The starting design was an 88-residue minibinder with four helices, set against a bacterial oxidoreductase. Every structure and binding outcome here was computed, and none was measured in an assay.

Target sequence: MRYFTNGAFADDPWVGREVLTLAEFDEREAAGTLPQPLGLRLDPGVDVQSIAARLEQVKLIAIAFPKFTDGRGYSMGWLLRRRLGYRGEMRAVGDVLFDEMQFMVRCGFDAFEISDPSTLKLLSDGRRAAAFDHFYQPGLEPEVPAGTRPWARRAATRPSGNPV

Starting binder: SRYEELYDRLQALFERPGSTVEEFEEVLDELEEAFEEDEKMEEELVREGAEAARRLKEVIRAIARGEDPSELRLTARMVFFYAHLFAQ

Co-folded model of the target and the binder:
């Protein structure tokens, strides 16, 4: 895994620091033991309105992207930036692919944890998603990894009437 | 909401073996209509959501013809993004 922000690989400033789940955040807030700086990890499906009143103290929000079809991480990022005014680092973690990074930036993500080997190679070779100057252009560059299309493994080869 | 229902239907089609092009088209047509008729969201997001639904239909059709599905994952996630966003 490599940390990518501001158009470059960098050292992750959160190594050795606590990044809390919402449950841990609630527990530590009640106990008066919140870490400084404060980081949160959110899984898809969290209602971001539920944390709106506490966002000013948060310096990192890491949003998990599971393997396939889950678009809620994008909408959570967009809502945090555009409706709730979150100003800290917003990090995409989990299944982060090169073709998706431009759309993640549009949704308000400004940092990435990259594990996918094809994405690491493209970024290392100097390829960049068009961030601020262009709209995303789907399907232009990397191949979609074979294991990321559960429907495509069964439906793409025989999409209609396949298994009964 | 209508968006939550359509989100769940589309997700079920991706998870179920043997989903047909026609089943995808039905859900995506309903999503496109829902986005186009939405009166609460910014006009740009309305257009983008409808375009994403139309694009995913084309990707599904291309896969059914045996073409390269390289855009499937991102295009699907974009449709799910708009559906979830509009449900909020």
């Amino acid at each position: 895994m490599r940390y990518f922000t501001n158009g470059a690989f960098a050292d992750d400033p959160w190594v050795g620091r606590e990044v809390l789940t919402l449950a841990e955040f609630d527990e530590r807030e009640a106990a008066g033991t919140l870490p400084q700086p404060l980081g949160l990890r959110l899984d898809p499906g969290v209602d971001v309105q539920s944390i709106a009143a506490r966002l000013e103290q948060v310096k990192l929000i890491a949003i998990a992207f599971p393997k396939f079809t889950d678009g809620r991480g994008y909408s959570m990022g967009w809502l945090l930036r555009r409706r709730l005014g979150y100003r800290g680092e917003m990090r995409a973690v989990g299944d982060v692919l090169f073709d998706e990074m431009q759309f993640m930036v549009r949704c308000g993500f400004d940092a990435f944890e990259i594990s996918d080997p094809s994405t690491l190679k493209l970024l290392s070779d100097g390829r960049r998603a068009a961030a601020f100057d262009h709209f995303y252009q789907p399907g232009l560059e990397p191949e979609v990894p074979a294991g990321t299309r559960p429907w495509a493994r069964r439906a793409a080869t025989r999409p209609s009437g396949n298994p009964v | 909401s209508r968006y939550e229902e359509l989100y769940d239907r589309l997700q079920a089609l991706f998870e179920r073996p043997g989903s047909t092009v026609e089943e995808f088209e039905e859900v995506l047509d309903e999503l496109e209509e829902a986005f186009e008729e939405d009166e609460k969201m910014e006009e740009e997001l309305v257009r983008e959501g409808a375009e994403a639904a139309r694009r995913l239909k084309e990707v599904i059709r291309a896969i059914a013809r045996g073409e390269d599905p390289s855009e499937l994952r991102l295009t699907a996630r974009m449709v799910f993004f708009y559906a979830h966003l509009f449900a909020q």

The binder's fourth helix made most of the contact. Its Phe81 sat among the target's Tyr74, Ser75, Trp78, Phe103 and Cys107, while its Arg73 and Arg77 formed salt bridges with the target's Asp95 and Glu100, respectively. The first helix lay against the target's Thr69 and Arg72, and several hydrophobic binder side chains gathered around the target's Trp151.

## Variant 1: L13S

Modeling suggested that, upon L13S, the binder retained its affinity for the target. Leu13, in the first helix, only grazed the target's Trp151, and serine did likewise, so there was probably little packing to lose. The binder shifted and its Arg73 lost the bridge to the target's Asp95. The starting design remained the incumbent, meaning the best so far.

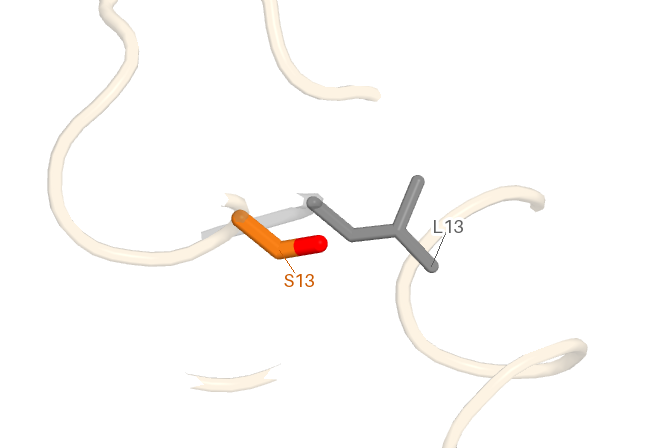
The L13S site, with no target residue near enough to draw; close-ups show the old side chain in gray, the new in orange and target residues in blue. These views use one predicted model apiece and draw its polar contacts as dashes; only those that persist from model to model count as bonds in the text.

## Variant 2: L13F/H84N

With L13F/H84N in the binder, predicted affinity fell. Phe13 found no steady contact, while Asn84, in the fourth helix, kept histidine's packing on the target's Arg72 and Ser75 and its hydrogen bond to Ser75. The binder moved, gaining some contacts but losing others, including its Arg73 bridge to the target's Asp95. Neither swap could be blamed individually, and both were dropped.

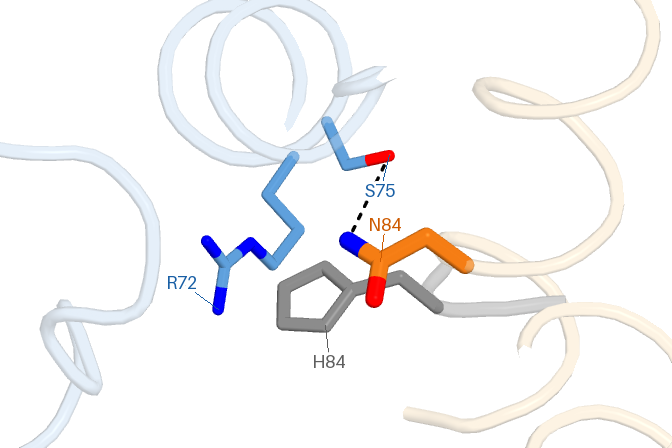
H84N with the target's Arg72 and Ser75.

## Variant 3: I60L

In the I60L variant, predicted recognition of the target was about equal to the incumbent's. Ile60, in the third helix, had packed on the target's Trp151. Leucine did not, and the binder's Phe14 also came off that ring as the pose changed. This suggested that those Trp151 contacts contributed little. The incumbent stayed.

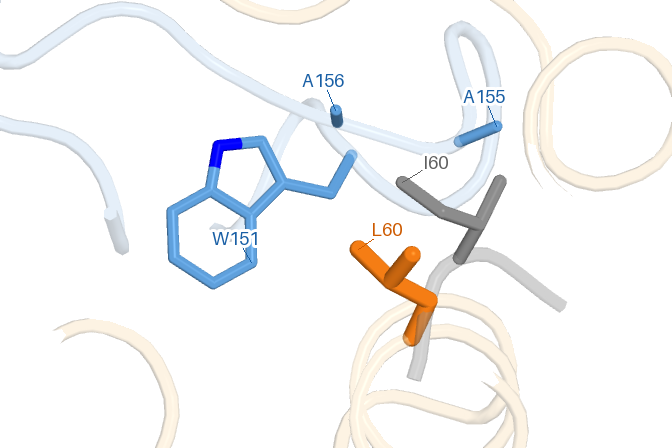
I60L with the target's Trp151, Ala155 and Ala156.

## Variant 4: R77G/F81I

Upon R77G/F81I, the modeled binder lost much of its affinity, and no reliable pose emerged. Glycine removed Arg77's bridge to the target's Glu100 and can destabilize a helix. Isoleucine replaced the flat ring lying among the target's Tyr74, Trp78 and Phe103 with a shorter, branched group. Either could have hurt, and neither was kept.

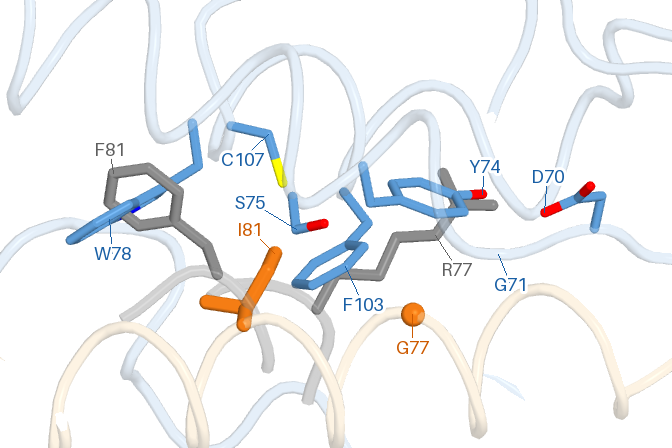
R77G/F81I with the target's Asp70, Gly71, Tyr74, Ser75, Trp78, Phe103 and Cys107.

## Variant 5: L72P/F81E

Putting L72P/F81E into the binder sent predicted affinity sharply down, again without a trustworthy pose. The binder's Leu72 had packed on the target's Trp151, and proline may have distorted the fourth helix there. Glutamate put a charge where Phe81 had filled a largely hydrophobic pocket. The two effects could not be separated, and the incumbent stood.

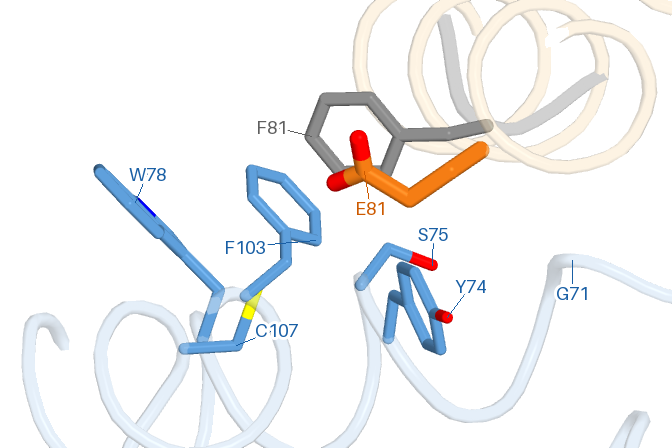
F81E with the target's Gly71, Tyr74, Ser75, Trp78, Phe103 and Cys107.

## Variant 6: F14L/H84D

In the F14L/H84D variant, computed recognition improved over the incumbent's. Leu14 still packed on the target's Thr69 and Trp151, and Asp84 kept histidine's contacts with the target's Arg72 and Ser75. A negative charge beside Arg72 plausibly helped, though no salt bridge appeared and neither swap was tested alone. The binder shifted, bringing its Arg73 against the target's Glu100. This became the incumbent.

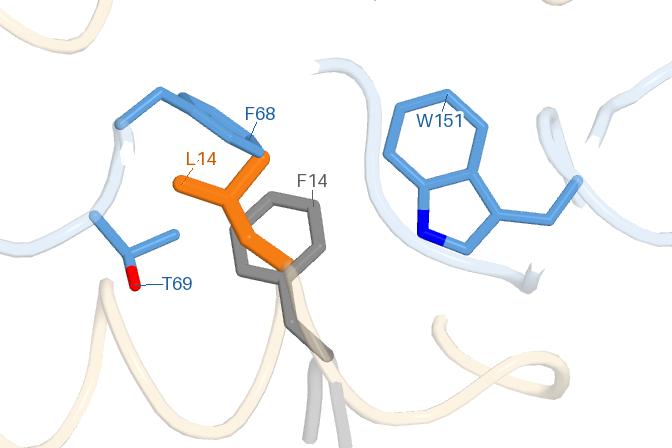
F14L with the target's Phe68, Thr69 and Trp151.

## Variant 7: Y7N

Modeling indicated that Y7N cost the binder affinity. In the incumbent, Tyr7 hydrogen-bonded to the backbone of the target's Thr69 and Gly71, which asparagine was apparently too short to reach. The binder's Gln11 and Leu14 also lost contacts with Thr69, and its Glu15 lost a bridge to the target's Lys67. Tyr7 seemed to hold the first helix against this loop, and it was retained.

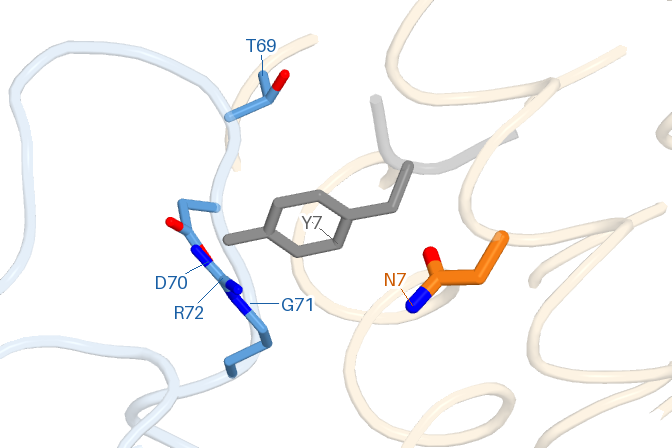
Y7N with the target's Thr69, Asp70, Gly71 and Arg72.

## Variant 8: F81Y

When F81Y went into the binder, predicted affinity fell a long way. Tyrosine packed on the same target residues as phenylalanine, although the pose shifted, so the contacts alone did not explain the drop. Most likely the pocket had no room or hydrogen-bonding partner for the added hydroxyl. Phe81 stayed.

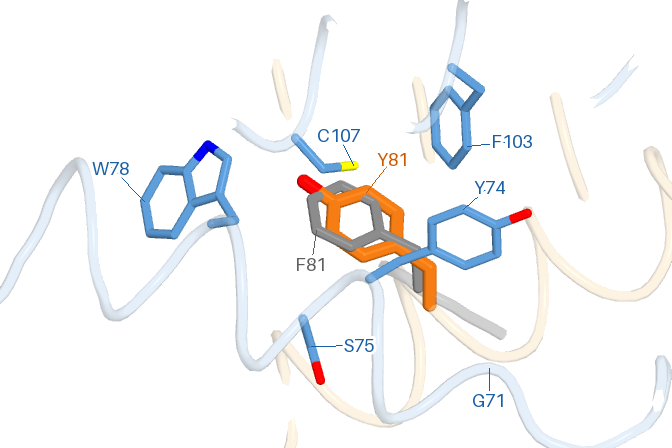
F81Y with the target's Gly71, Tyr74, Ser75, Trp78, Phe103 and Cys107.

## Variant 9: Y7Q/R61H

For Y7Q/R61H, modeled recognition was poorer than the incumbent's. Gln7 did not reproduce tyrosine's backbone hydrogen bonds, and His61, in the third helix, lost arginine's packing on the target's Val144. The binder's Gln11 and Glu15 again lost their polar links to the target's Lys67–Thr69 stretch. That resembled Y7N, but either swap might have contributed, and both were discarded.

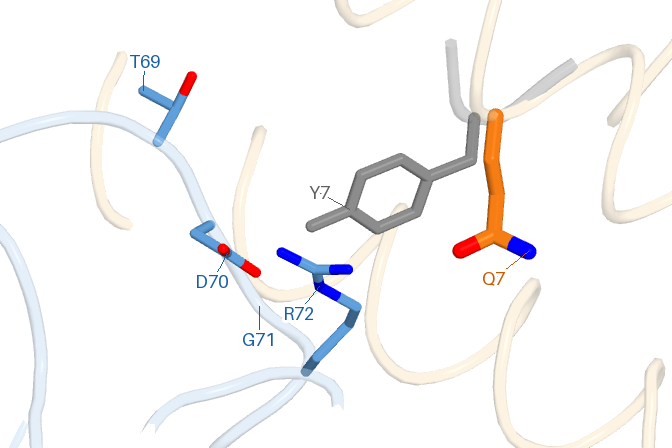
Y7Q with the target's Thr69, Asp70, Gly71 and Arg72.

## Variant 10: M78A

The calculations suggested that the binder lost affinity upon M78A. Met78, in the fourth helix, had packed on the target's Phe103 and Phe132, whereas alanine touched Phe135 instead. The binder shifted, and its Arg73 and Arg77 lost hydrogen bonds to the backbone of the target's Asp95. New contacts elsewhere did not compensate. Reaching Phe103 seemed to need a longer side chain, and the incumbent stayed.

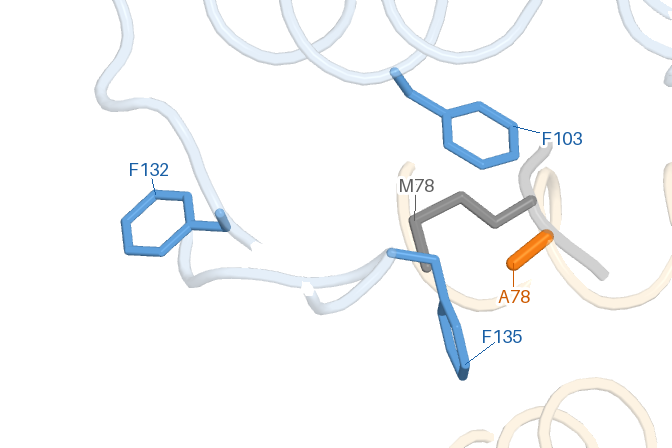
M78A with the target's Phe103, Phe132 and Phe135.

## Variant 11: R61S

With R61S in the binder, computed affinity dropped. Arg61 had packed on the target's Val144, while serine made no steady contact and the pose changed. Losing that reach may have mattered, as may serine's weaker preference for helices. The binder's Glu15 gained packing on the target's Thr69, but the swap was not kept.

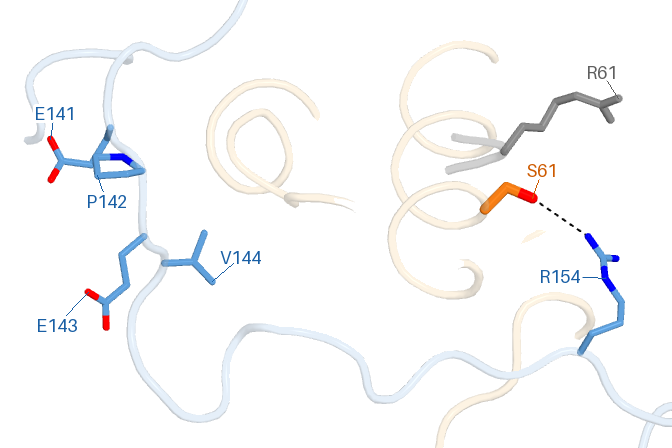
R61S with the target's Glu141, Pro142, Glu143, Val144 and Arg154.

## Variant 12: I63S/R73L

In the I63S/R73L variant, predicted recognition was weaker than the incumbent's. Ser63 gave up isoleucine's packing on the target's Pro150 and Trp151. Arg73 had lain on the target's Phe68 and Leu97 while bridging Asp95 and Glu100, and leucine kept only the Phe68 contact. Losing charge pairing was a plausible cause, though it was not isolated. The incumbent stood.

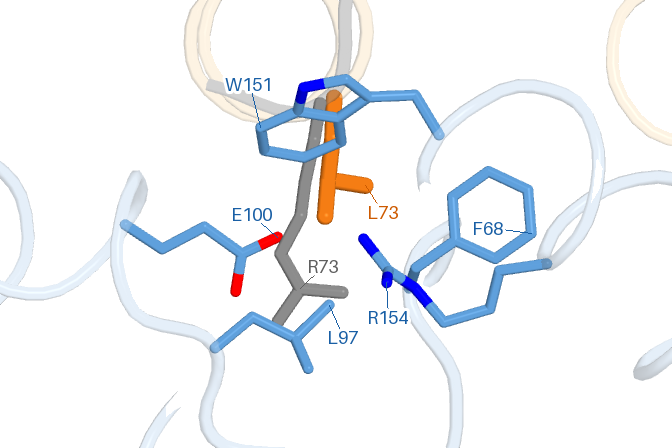
R73L with the target's Phe68, Leu97, Glu100, Trp151 and Arg154, the old binder overlaid on the new pose.

## Variant 13: R77A

Modeling suggested that, upon R77A, the binder gained a great deal of affinity. Arg77 had bridged the target's Asp95 and Glu100 and hydrogen-bonded to nearby backbone, yet alanine simply packed on the target's Tyr74. The pose shifted, and the binder's Leu74 moved from the target's Glu100 onto Phe103.

Perhaps burying arginine cost more than its bonds repaid, especially with the binder's Arg73 already serving the same acids. Alanine also favors helices, unlike the glycine tried earlier. This became the incumbent.

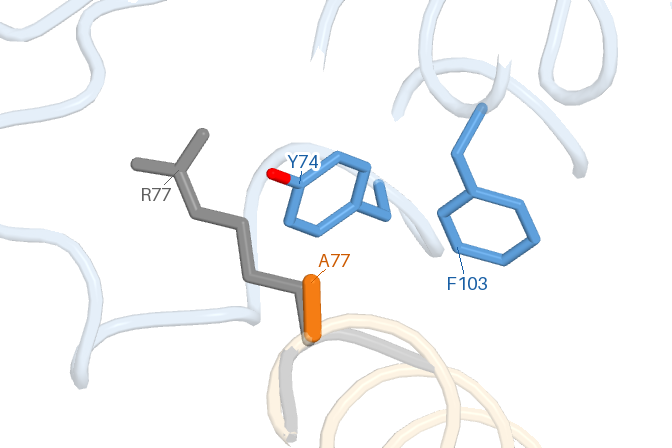
R77A with the target's Tyr74 and Phe103, the old binder overlaid on the new pose.

## Variant 14: S70K/E71K

When S70K/E71K was put into the binder, predicted affinity held. Position 70, in the loop before the fourth helix, went from brushing the target's Asp99 to brushing Asp99 and Phe135. Position 71 had no steady contact before or after. The added positive charge formed no salt bridge, which probably explained the indifference. Neither swap was carried forward.

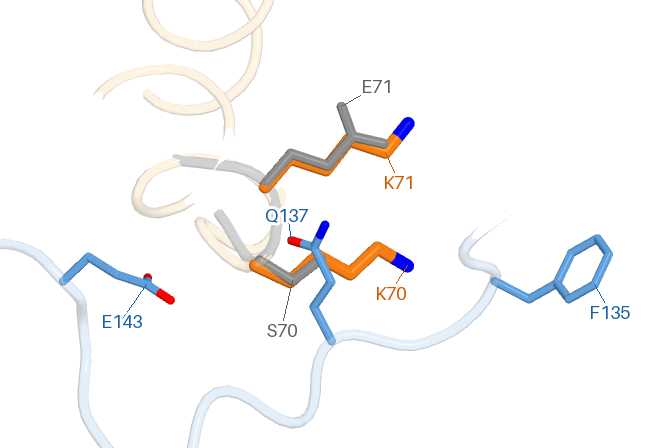
S70K/E71K with the target's Phe135, Gln137 and Glu143, the old binder overlaid on the new pose.

## Variant 15: A77L/F80L

In the A77L/F80L variant, computed recognition roughly matched the incumbent's. Leu77 packed on the target's Thr69 and Glu100 as well as Tyr74, while Leu80 only skimmed Thr69, where phenylalanine had packed. The binder's Leu14 came off Thr69, and its Arg73 came off the target's Leu97. Gains and losses may have canceled, and the incumbent stayed.

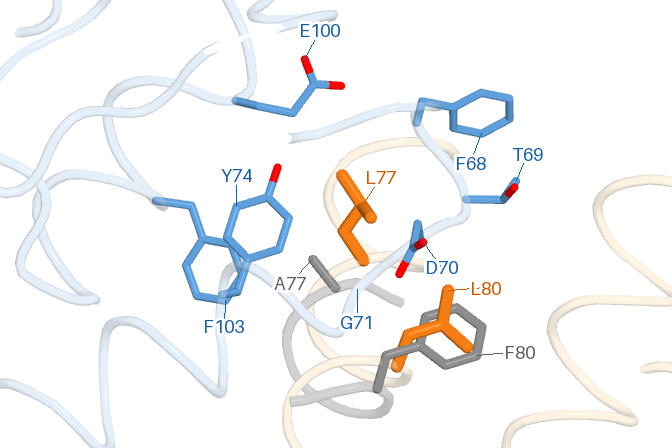
A77L/F80L with the target's Phe68, Thr69, Asp70, Gly71, Tyr74, Glu100 and Phe103.

## Variant 16: M78R/F80L

Upon M78R/F80L, the binder was predicted to gain affinity. The binder's Arg78 kept methionine's packing on the target's Phe103, presumably through its long aliphatic stem, despite sitting near the like charge of the target's Arg106. Leu80 packed on the target's Thr69 as phenylalanine had. The pose shifted, but the contacts did not explain the gain or credit either swap. This became the incumbent.

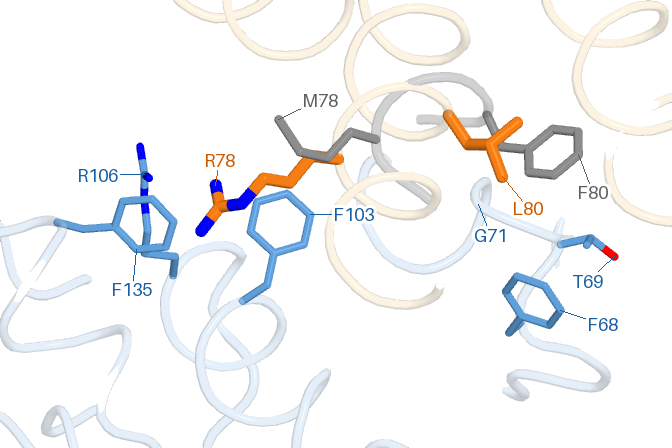
M78R/F80L with the target's Phe68, Thr69, Gly71, Phe103, Arg106 and Phe135.

## Variant 17: Q11N/F81D

With Q11N/F81D in the binder, predicted affinity fell steeply and no dependable pose was found. Asparagine shortened a side chain that had hydrogen-bonded to the backbone of the target's Thr69. Aspartate put a small charged group in place of the pocket-filling Phe81. Given the other results at position 81, that was the likelier culprit, although both swaps came together. Neither was kept.

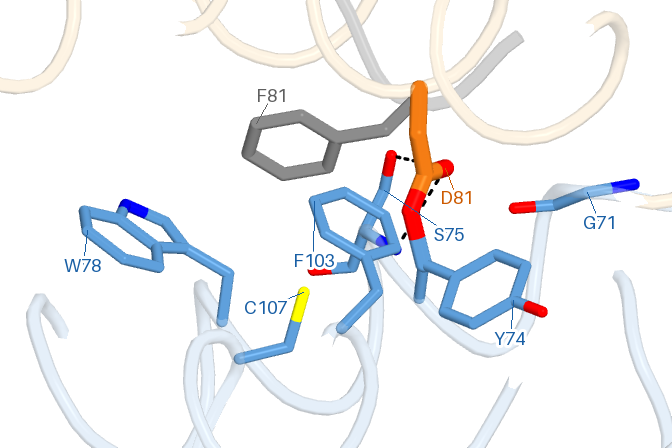
F81D with the target's Gly71, Tyr74, Ser75, Trp78, Phe103 and Cys107.

## What this target wants

The best design was variant 16, carrying F14L/R77A/M78R/F80L/H84D. Its predicted binding was far better than the starting design's, and its interface was modeled with confidence.

Final binder: SRYEELYDRLQALLERPGSTVEEFEEVLDELEEAFEEDEKMEEELVREGAEAARRLKEVIRAIARGEDPSELRLTAARVLFYADLFAQ

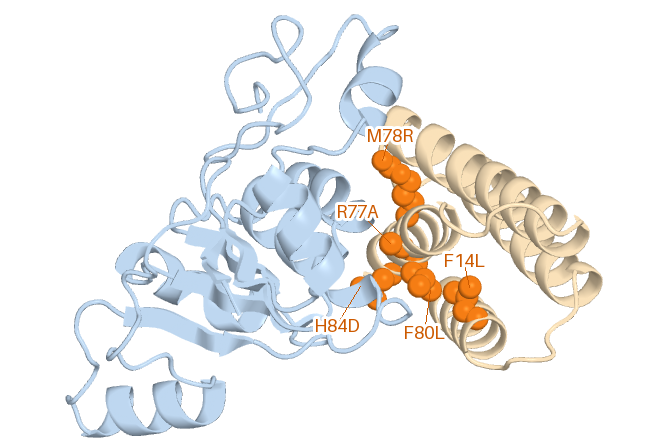
The whole final complex, with the target in pale blue, the binder in pale orange and the side chains that differ from the start as orange spheres.

Above all, the predictions favored phenylalanine at binder position 81, in the pocket lined by the target's Tyr74, Trp78 and Phe103. Every variant that replaced it fared far worse, even tyrosine alone. Nearby, they favored alanine over arginine at 77, with leucine tolerated alongside F80L, and a long side chain at 78 to reach the target's Phe103.

Around that core, the favored binder had Tyr7, Gln11 and Glu15 making polar contacts along the target's Lys67–Gly71 stretch, with Leu14 and Leu80 on Thr69. Its Arg73 paired with the target's Asp95 and Glu100, and its Asp84 hydrogen-bonded to the target's Ser75 beside Arg72, though neither was tested alone. Arginine also did better than serine at binder position 61, while packing on the target's Trp151 was absent from the final interface.

The predictions argued against polar or charged groups at binder position 81, shortening the side chains at 7, 61 or 78, and keeping a residue merely for its many contacts, as Arg77 showed.